Substitutions in a minibinder against an SMI1 / KNR4 family protein

The target was an SMI1 / KNR4 family protein.

Target sequence: MKIKELIEKLEQKSSHQFLKAVSKPEFPFPLPQDLEFFYENYEYAILNIDTSCEIRISSLSELQPTNQILYPADDVIWEELADDISNDWFMIASSQEFSQYISIDLNEKRFGFCYDSFIETHATPDESPIIAKSFTELLEKLVSNEKEWFWLDSSFQSYGDAYEDE

Starting binder sequence: HKIRRAFGGDEELAEKADRVLDAIEEQYDEVESDDEIDAAVRRIIREQGVSPDEFTQEQINILKSYLLRLVKSR

Backbone model:
């Protein structure tokens, strides 16, 4: 399903909120086309409102490297993160109530891939599943199950771990 | 279970969080609804002799997420 058709269906439901953009943005770096469409038309979104699966889709200003959001600049972890693939991961979604984040990859090799970035397992080999391959796929999956985050379902099969080929 | 980075810097608090996580792992099957998670975590904290107010809201959120992830893995 195309991103436009998907969002038009979701906007009609009270379980989701899509805040319309007031002006067209200036993109500070390349984005996948479906994510560009989102930011051209919307400021942010909140999905699965009033459920344990409630999750915020980051505004463009909130779309920052996940490592910078989670780790202070003087943290010793930055020695381990030198040249790490996670440095190209940007925070696309968050649930503050559960310290749960989702990253989207902006590196050209996996452009648009999404990862589970739970604060305790973020950027950890064997604990960083690829949960979607595009922003559109991520949205479809997030809204398909209002009772749990889809990647936690026992029947979920990820596309593999982000670090599997490292 | 070992508490990761979010509780470091205070050994006493980290030990309390470890006790809470052990209890969460023992009791997660008793949670019947996701609506119960906040109350269940706070109850478990008190059962370990700890006040929930000793944890920051972010630390509570992490404990809630551990419980949620265990409940969903059933």

Every structure and every effect on binding described here was computed rather than measured.

Trial 1, R5Y in the binder's first helix, gave a far better predicted binder. Arginine had formed a salt bridge with target D75 and rested against I77. Tyrosine hydrogen-bonded to D75 and lay against target Y71, P72, D75 and I77, suggesting that a ring with a polar tip suited this partly nonpolar patch. Binder H1 and the K2 backbone gained hydrogen bonds to target E120, while binder D34 left target S52. This design became the incumbent.

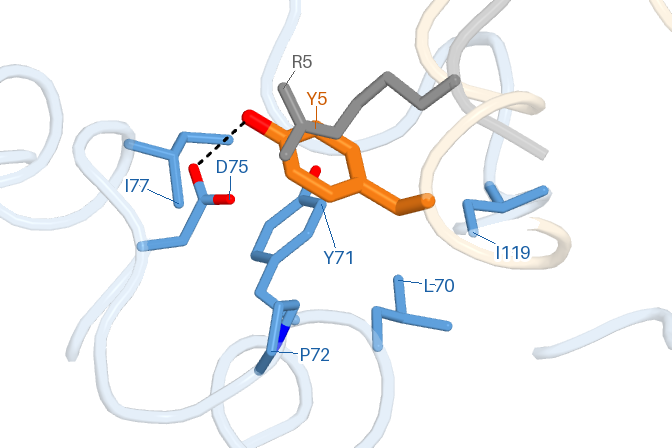
R5Y beside target Y71, P72, D75 and I77, with the old side chain gray, the new one orange and target residues blue. Each close-up shows one of several predicted models, with close polar atoms joined by dashes; the text follows the consensus of the predictions, so the two can differ.

In trial 2, R69Y in the fourth helix lowered predicted affinity. Arginine had made a salt bridge with target D116, hydrogen-bonded to Q100 and leaned on F118 and L152. Tyrosine met only target T121, and the loss of the charge pair probably contributed to the decline. R69 was kept.

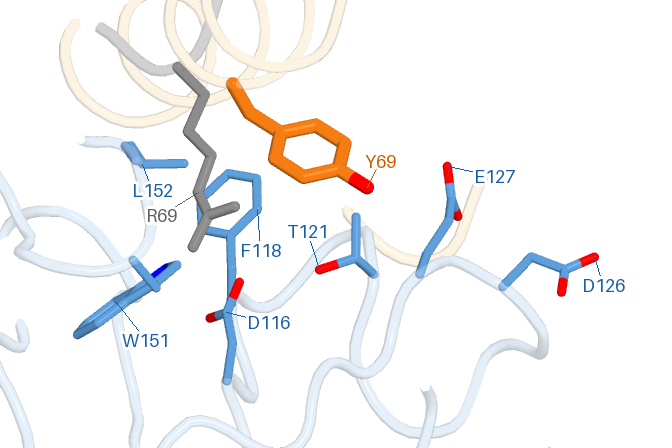
R69Y with target D116, F118, T121 and L152.

Trial 3 made K2H in the first helix, and predicted affinity was lower. Lysine had hydrogen-bonded to target T124 and the H122 backbone. Histidine kept a backbone hydrogen bond to target E120 but turned to Y71 and I77, hydrogen-bonding to the former. These new partners apparently did not make up for those the longer lysine had reached.

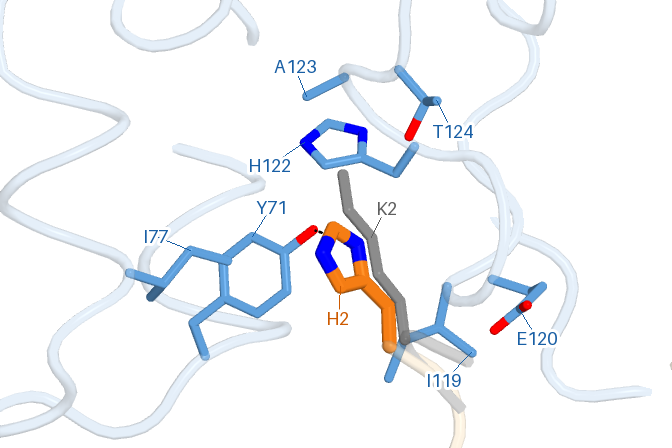
K2H among target Y71, I77, E120, H122 and T124.

Y5K, in trial 4, produced a far poorer predicted binder. Lysine abandoned the target patch of Y71, P72, D75 and I77 for E120, H122 and T124, and binder H1 and K2 lost their hydrogen bonds to target E120. The flexible chain seemed to intrude on K2's site while leaving the tyrosine's patch uncovered.

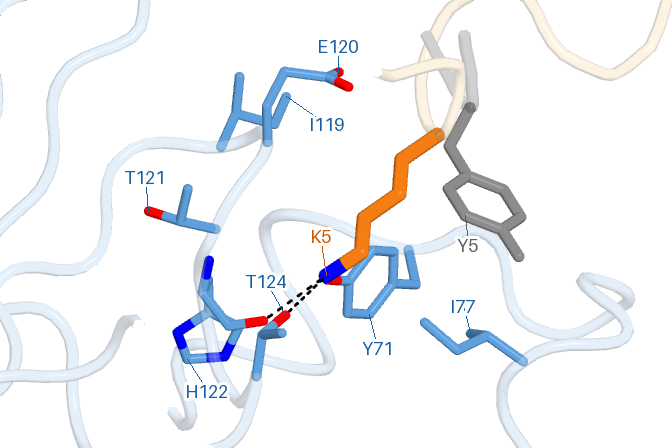
Y5K near target E120, H122 and T124, with the old binder laid onto the new pose.

Trial 5 tried Y5D, and predicted affinity fell far below the incumbent's. Aspartate held no lasting contact with the target, and binder H1 let go of target E120. A short acid could not supply the ring's broad surface and was probably unwelcome near target D75. Y5 stayed.

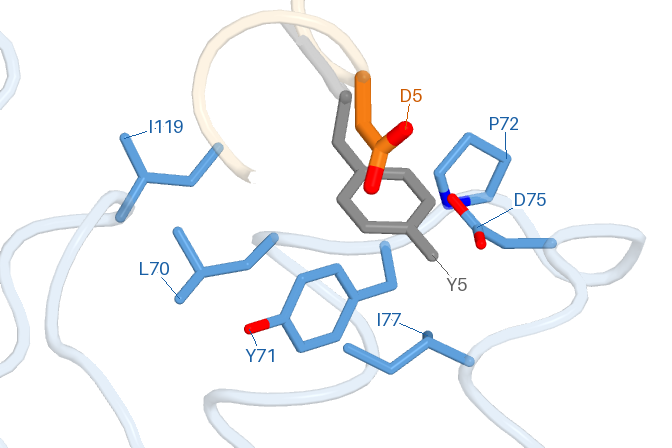
Y5D with target Y71, P72, D75 and I77.

With K72P, late in the fourth helix, trial 6 gave a much poorer predicted binder. Lysine had formed a salt bridge with target E148 and lain against L152, whereas proline only grazed E148. Binder H1 and K2 also lost hydrogen bonds to target E120. Besides removing the charge, proline may have disturbed the helix, since it lacks a backbone amide hydrogen.

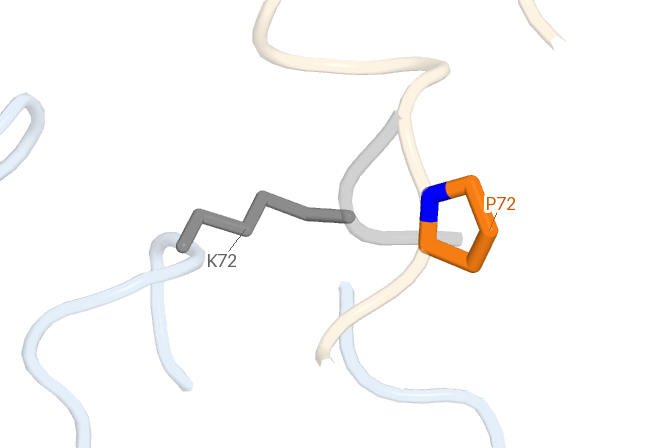
K72P with the old binder laid onto the new pose and no target residue near enough to draw.

Predicted affinity was lower for R69E in trial 7. Glutamate still touched target L152, but lost the hydrogen bond to Q100 and placed a negative charge near D116, arginine's former partner. Binder E25 also came close to target E120. Repulsion between acids was a likely cost.

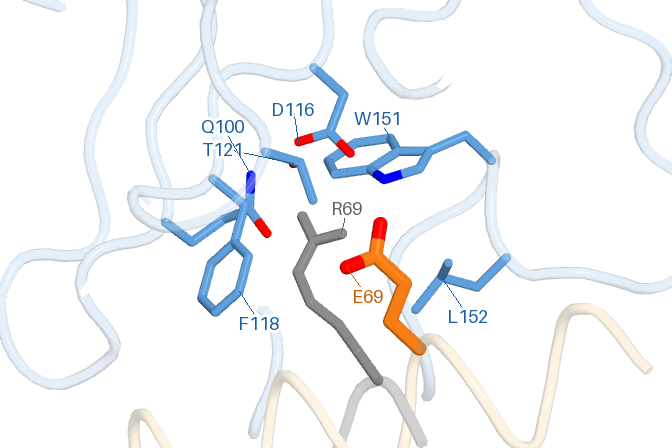
R69E beside target Q100, D116 and L152.

Trial 8, R69A, yielded a far poorer predicted binder. The variant could not be placed reliably on the target, so its contacts were unknown. Alanine's methyl group would be expected to replace little of arginine's bonding to target D116 and Q100 or its packing against F118 and L152.

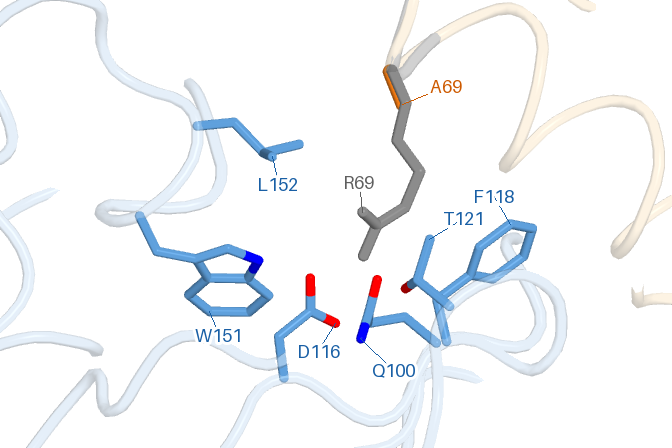
R69A laid onto the earlier design's pose, near target Q100, D116, F118 and L152.

In trial 9, K72R made predicted affinity much lower. Arginine preserved the salt bridge with target E148 but lacked lysine's contact with L152, and binder I3 came away from target F118. These modest changes did not explain so large a drop, though positive charge alone was evidently insufficient here.

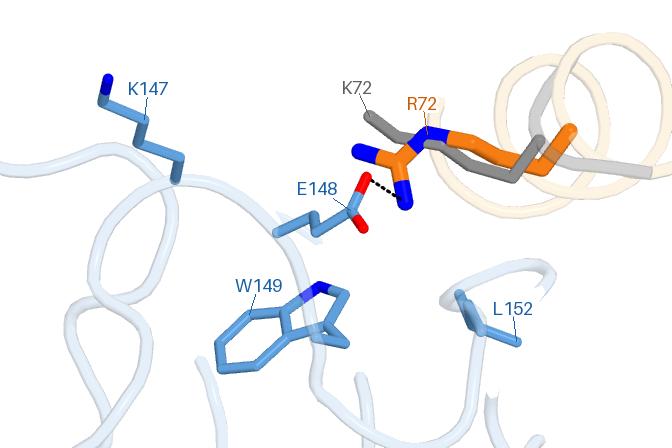
K72R with target K147, E148, W149 and L152.

The R69F variant of trial 10 was a far poorer predicted binder. No dependable arrangement of the complex emerged, leaving no new contacts to compare. Phenylalanine offered bulk but no polar group for target D116 or Q100, which may be why it fared worse than tyrosine.

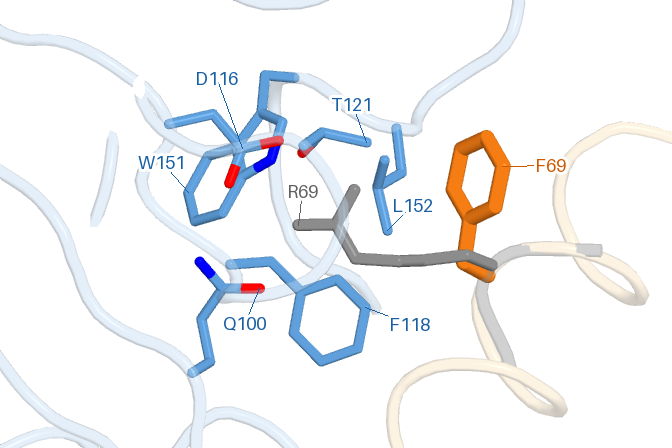
R69F laid onto the earlier design's pose, beside target Q100, D116 and F118.

Trial 11 placed H1R at the binder's N-terminus and left predicted affinity essentially unchanged. Arginine stayed against target E120 without histidine's hydrogen bond, and binder I3 lost touch with target F118. That hydrogen bond therefore seemed dispensable. The incumbent retained H1.

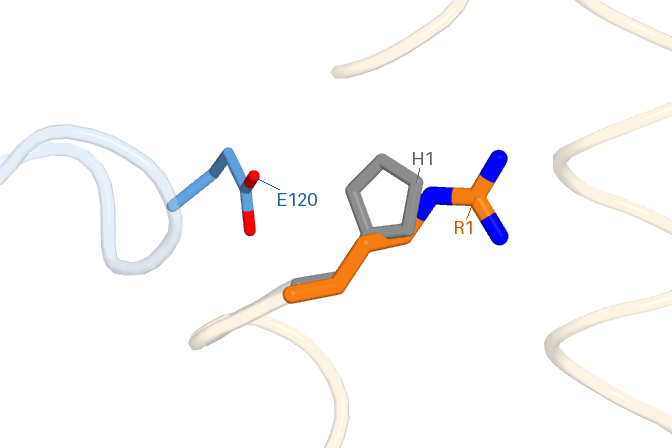
H1R next to target E120.

Trial 12, N61D in the fourth helix, gave a poorer predicted binder. Asparagine had hydrogen-bonded to the backbone of target Q96 and rested on E97 and F98. Aspartate kept only F98, and binder K64 lost its salt bridge with target E97. The likely cause was the exchange of a hydrogen-bond donor for an acid beside an acidic target residue.

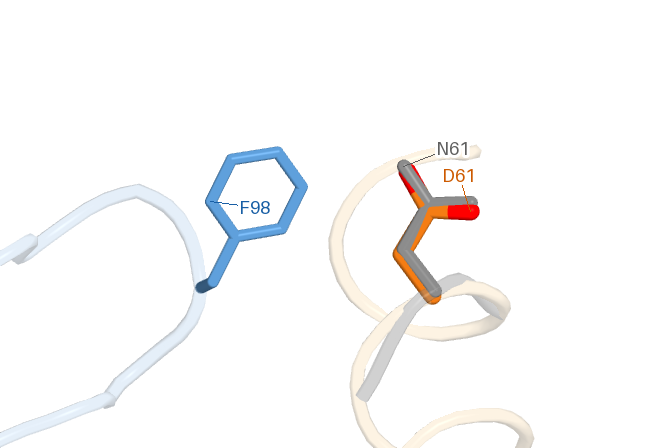
N61D near target F98, with the old binder laid onto the new pose.

R69V lowered predicted affinity sharply in trial 13. Valine merely brushed target L152, and arginine's links to Q100, D116 and F118 were gone. The nonpolar replacements had all fared worse than tyrosine or glutamate, suggesting that the site favored reach and a polar end, ideally a positive one.

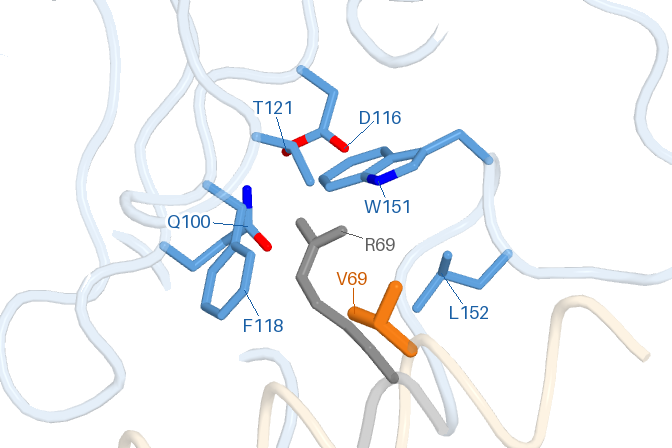
R69V with target Q100, D116, F118 and L152.

Trial 14 introduced N61E, which was a poorer predicted binder than the incumbent. Glutamate found no stable partner in place of target Q96, E97 and F98, and binder K64 lost its hold on target E97 and F98. Like aspartate, the longer acid could not donate the amide's hydrogen bond.

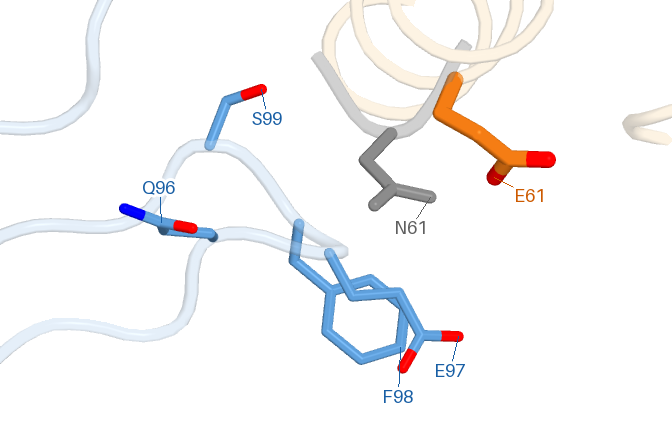
N61E beside target Q96, E97, F98 and S99.

In trial 15, Y66F in the fourth helix reduced predicted affinity. Both rings lay against target F118 and E120, so the contacts did not explain why removing the hydroxyl mattered. Y66 was kept.

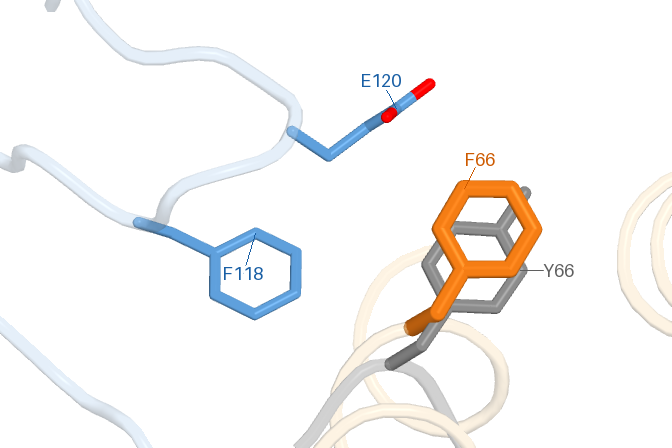
Y66F with target F118 and E120.

For N61K, trial 16, predicted affinity was lower. Lysine formed a salt bridge with target E97 and touched F98, but the hydrogen bond to the Q96 backbone disappeared. Binder K64 lost its own bridge to target E97, so one charge pair seemed simply to displace another. Every replacement of N61 had given up both interactions.

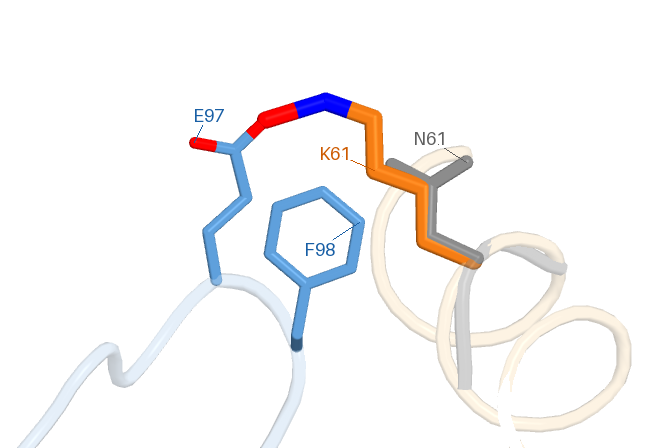
N61K near target E97 and F98, with the old binder laid onto the new pose.

Trial 17 made I62F in the fourth helix and gave a much poorer predicted binder. Phenylalanine kept isoleucine's contacts with target S99 and F118 and added I119. However, binder N61 traded its hydrogen bond to target Q96 for one to E97, and binder I3 left target F118 and E120. The larger ring may have pushed neighboring parts of the interface out of place.

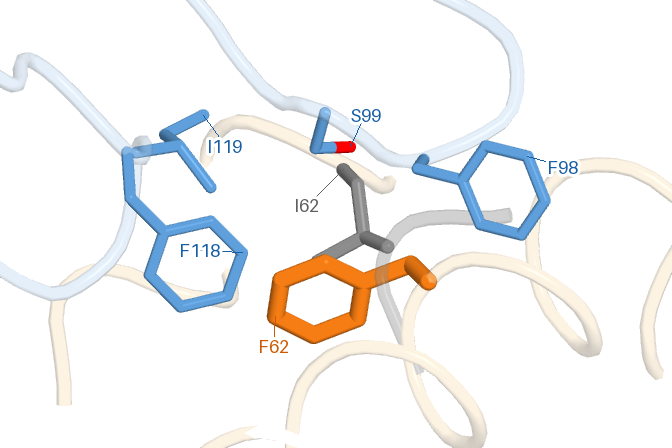
I62F among target F98, S99, F118 and I119.

S65G, in the middle of the fourth helix, raised predicted affinity in trial 18. Serine had hydrogen-bonded to the backbone of target F98 and pressed against F98 and F118, while glycine only skimmed these and Q100. Elsewhere, binder I37 reached target F98 and binder K2 gained a hydrogen bond to target Y71. Removing the side chain perhaps let the surfaces settle together more comfortably. The design with R5Y and S65G became the incumbent.

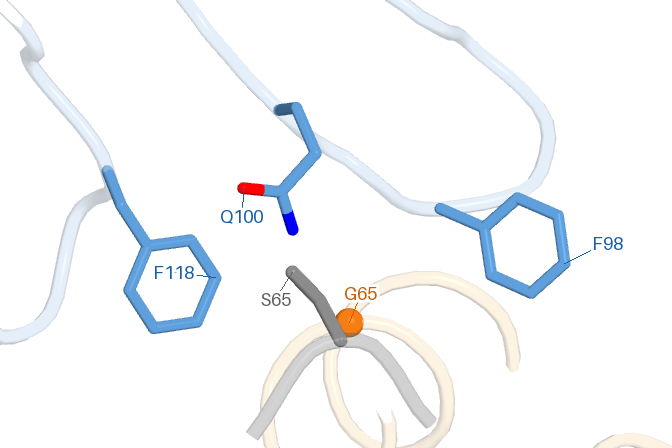
S65G facing target F98, Q100 and F118.

Trial 19 added I62P and produced a better predicted binder. In the incumbent, isoleucine had touched target S99 and made a backbone hydrogen bond to it. Proline gave up that bond but nestled against target S99 and I119, and binder K64 gained packing against target E97. Since phenylalanine had also reached I119, the benefit more plausibly came from a compact, rigid ring, which helices often tolerate near their start. The substitution was carried forward.

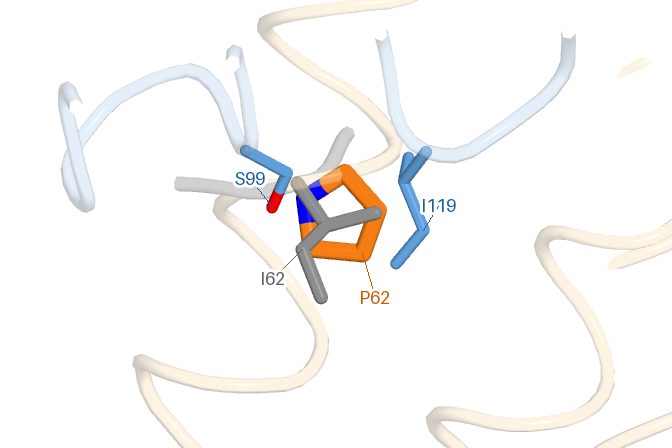
I62P with target S99 and I119.

The best design overall combined R5Y, I62P and S65G. It was a far better predicted binder than the starting design, and its interface was modelled with confidence.

Final binder sequence: HKIRYAFGGDEELAEKADRVLDAIEEQYDEVESDDEIDAAVRRIIREQGVSPDEFTQEQINPLKGYLLRLVKSR

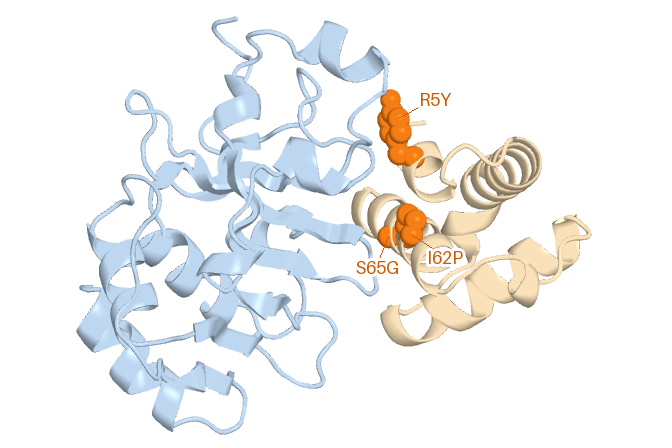
The whole final complex, with the target pale blue, the binder pale orange and side chains that differ from the start as orange spheres.

Taken together, the predictions favored a binder that held this target with its first and fourth helices. In the first, position 5 called for tyrosine, covering target Y71, P72 and I77 while hydrogen-bonding to D75, and the charged residues tried there were far poorer. Lysine was preferred to histidine at position 2, reaching target H122 and T124, whereas position 1 accepted histidine or arginine.

In the fourth helix, the predictions favored arginine at 69 for target D116 and Q100, lysine at 72 for target E148 and L152, a neutral asparagine at 61 for the target Q96 backbone, and tyrosine at 66 against target F118 and E120. Binder K64 paired with target E97, and binder L68 lay on target F98 and W149, though neither was varied. Facing target F98, S99 and I119, compact residues did best, namely proline at 62 and glycine at 65. The changes to avoid were a charge at 61, a bulky ring at 62, loss of the hydroxyl at 66, proline or arginine at 72, and replacement of R69, above all by a nonpolar side chain.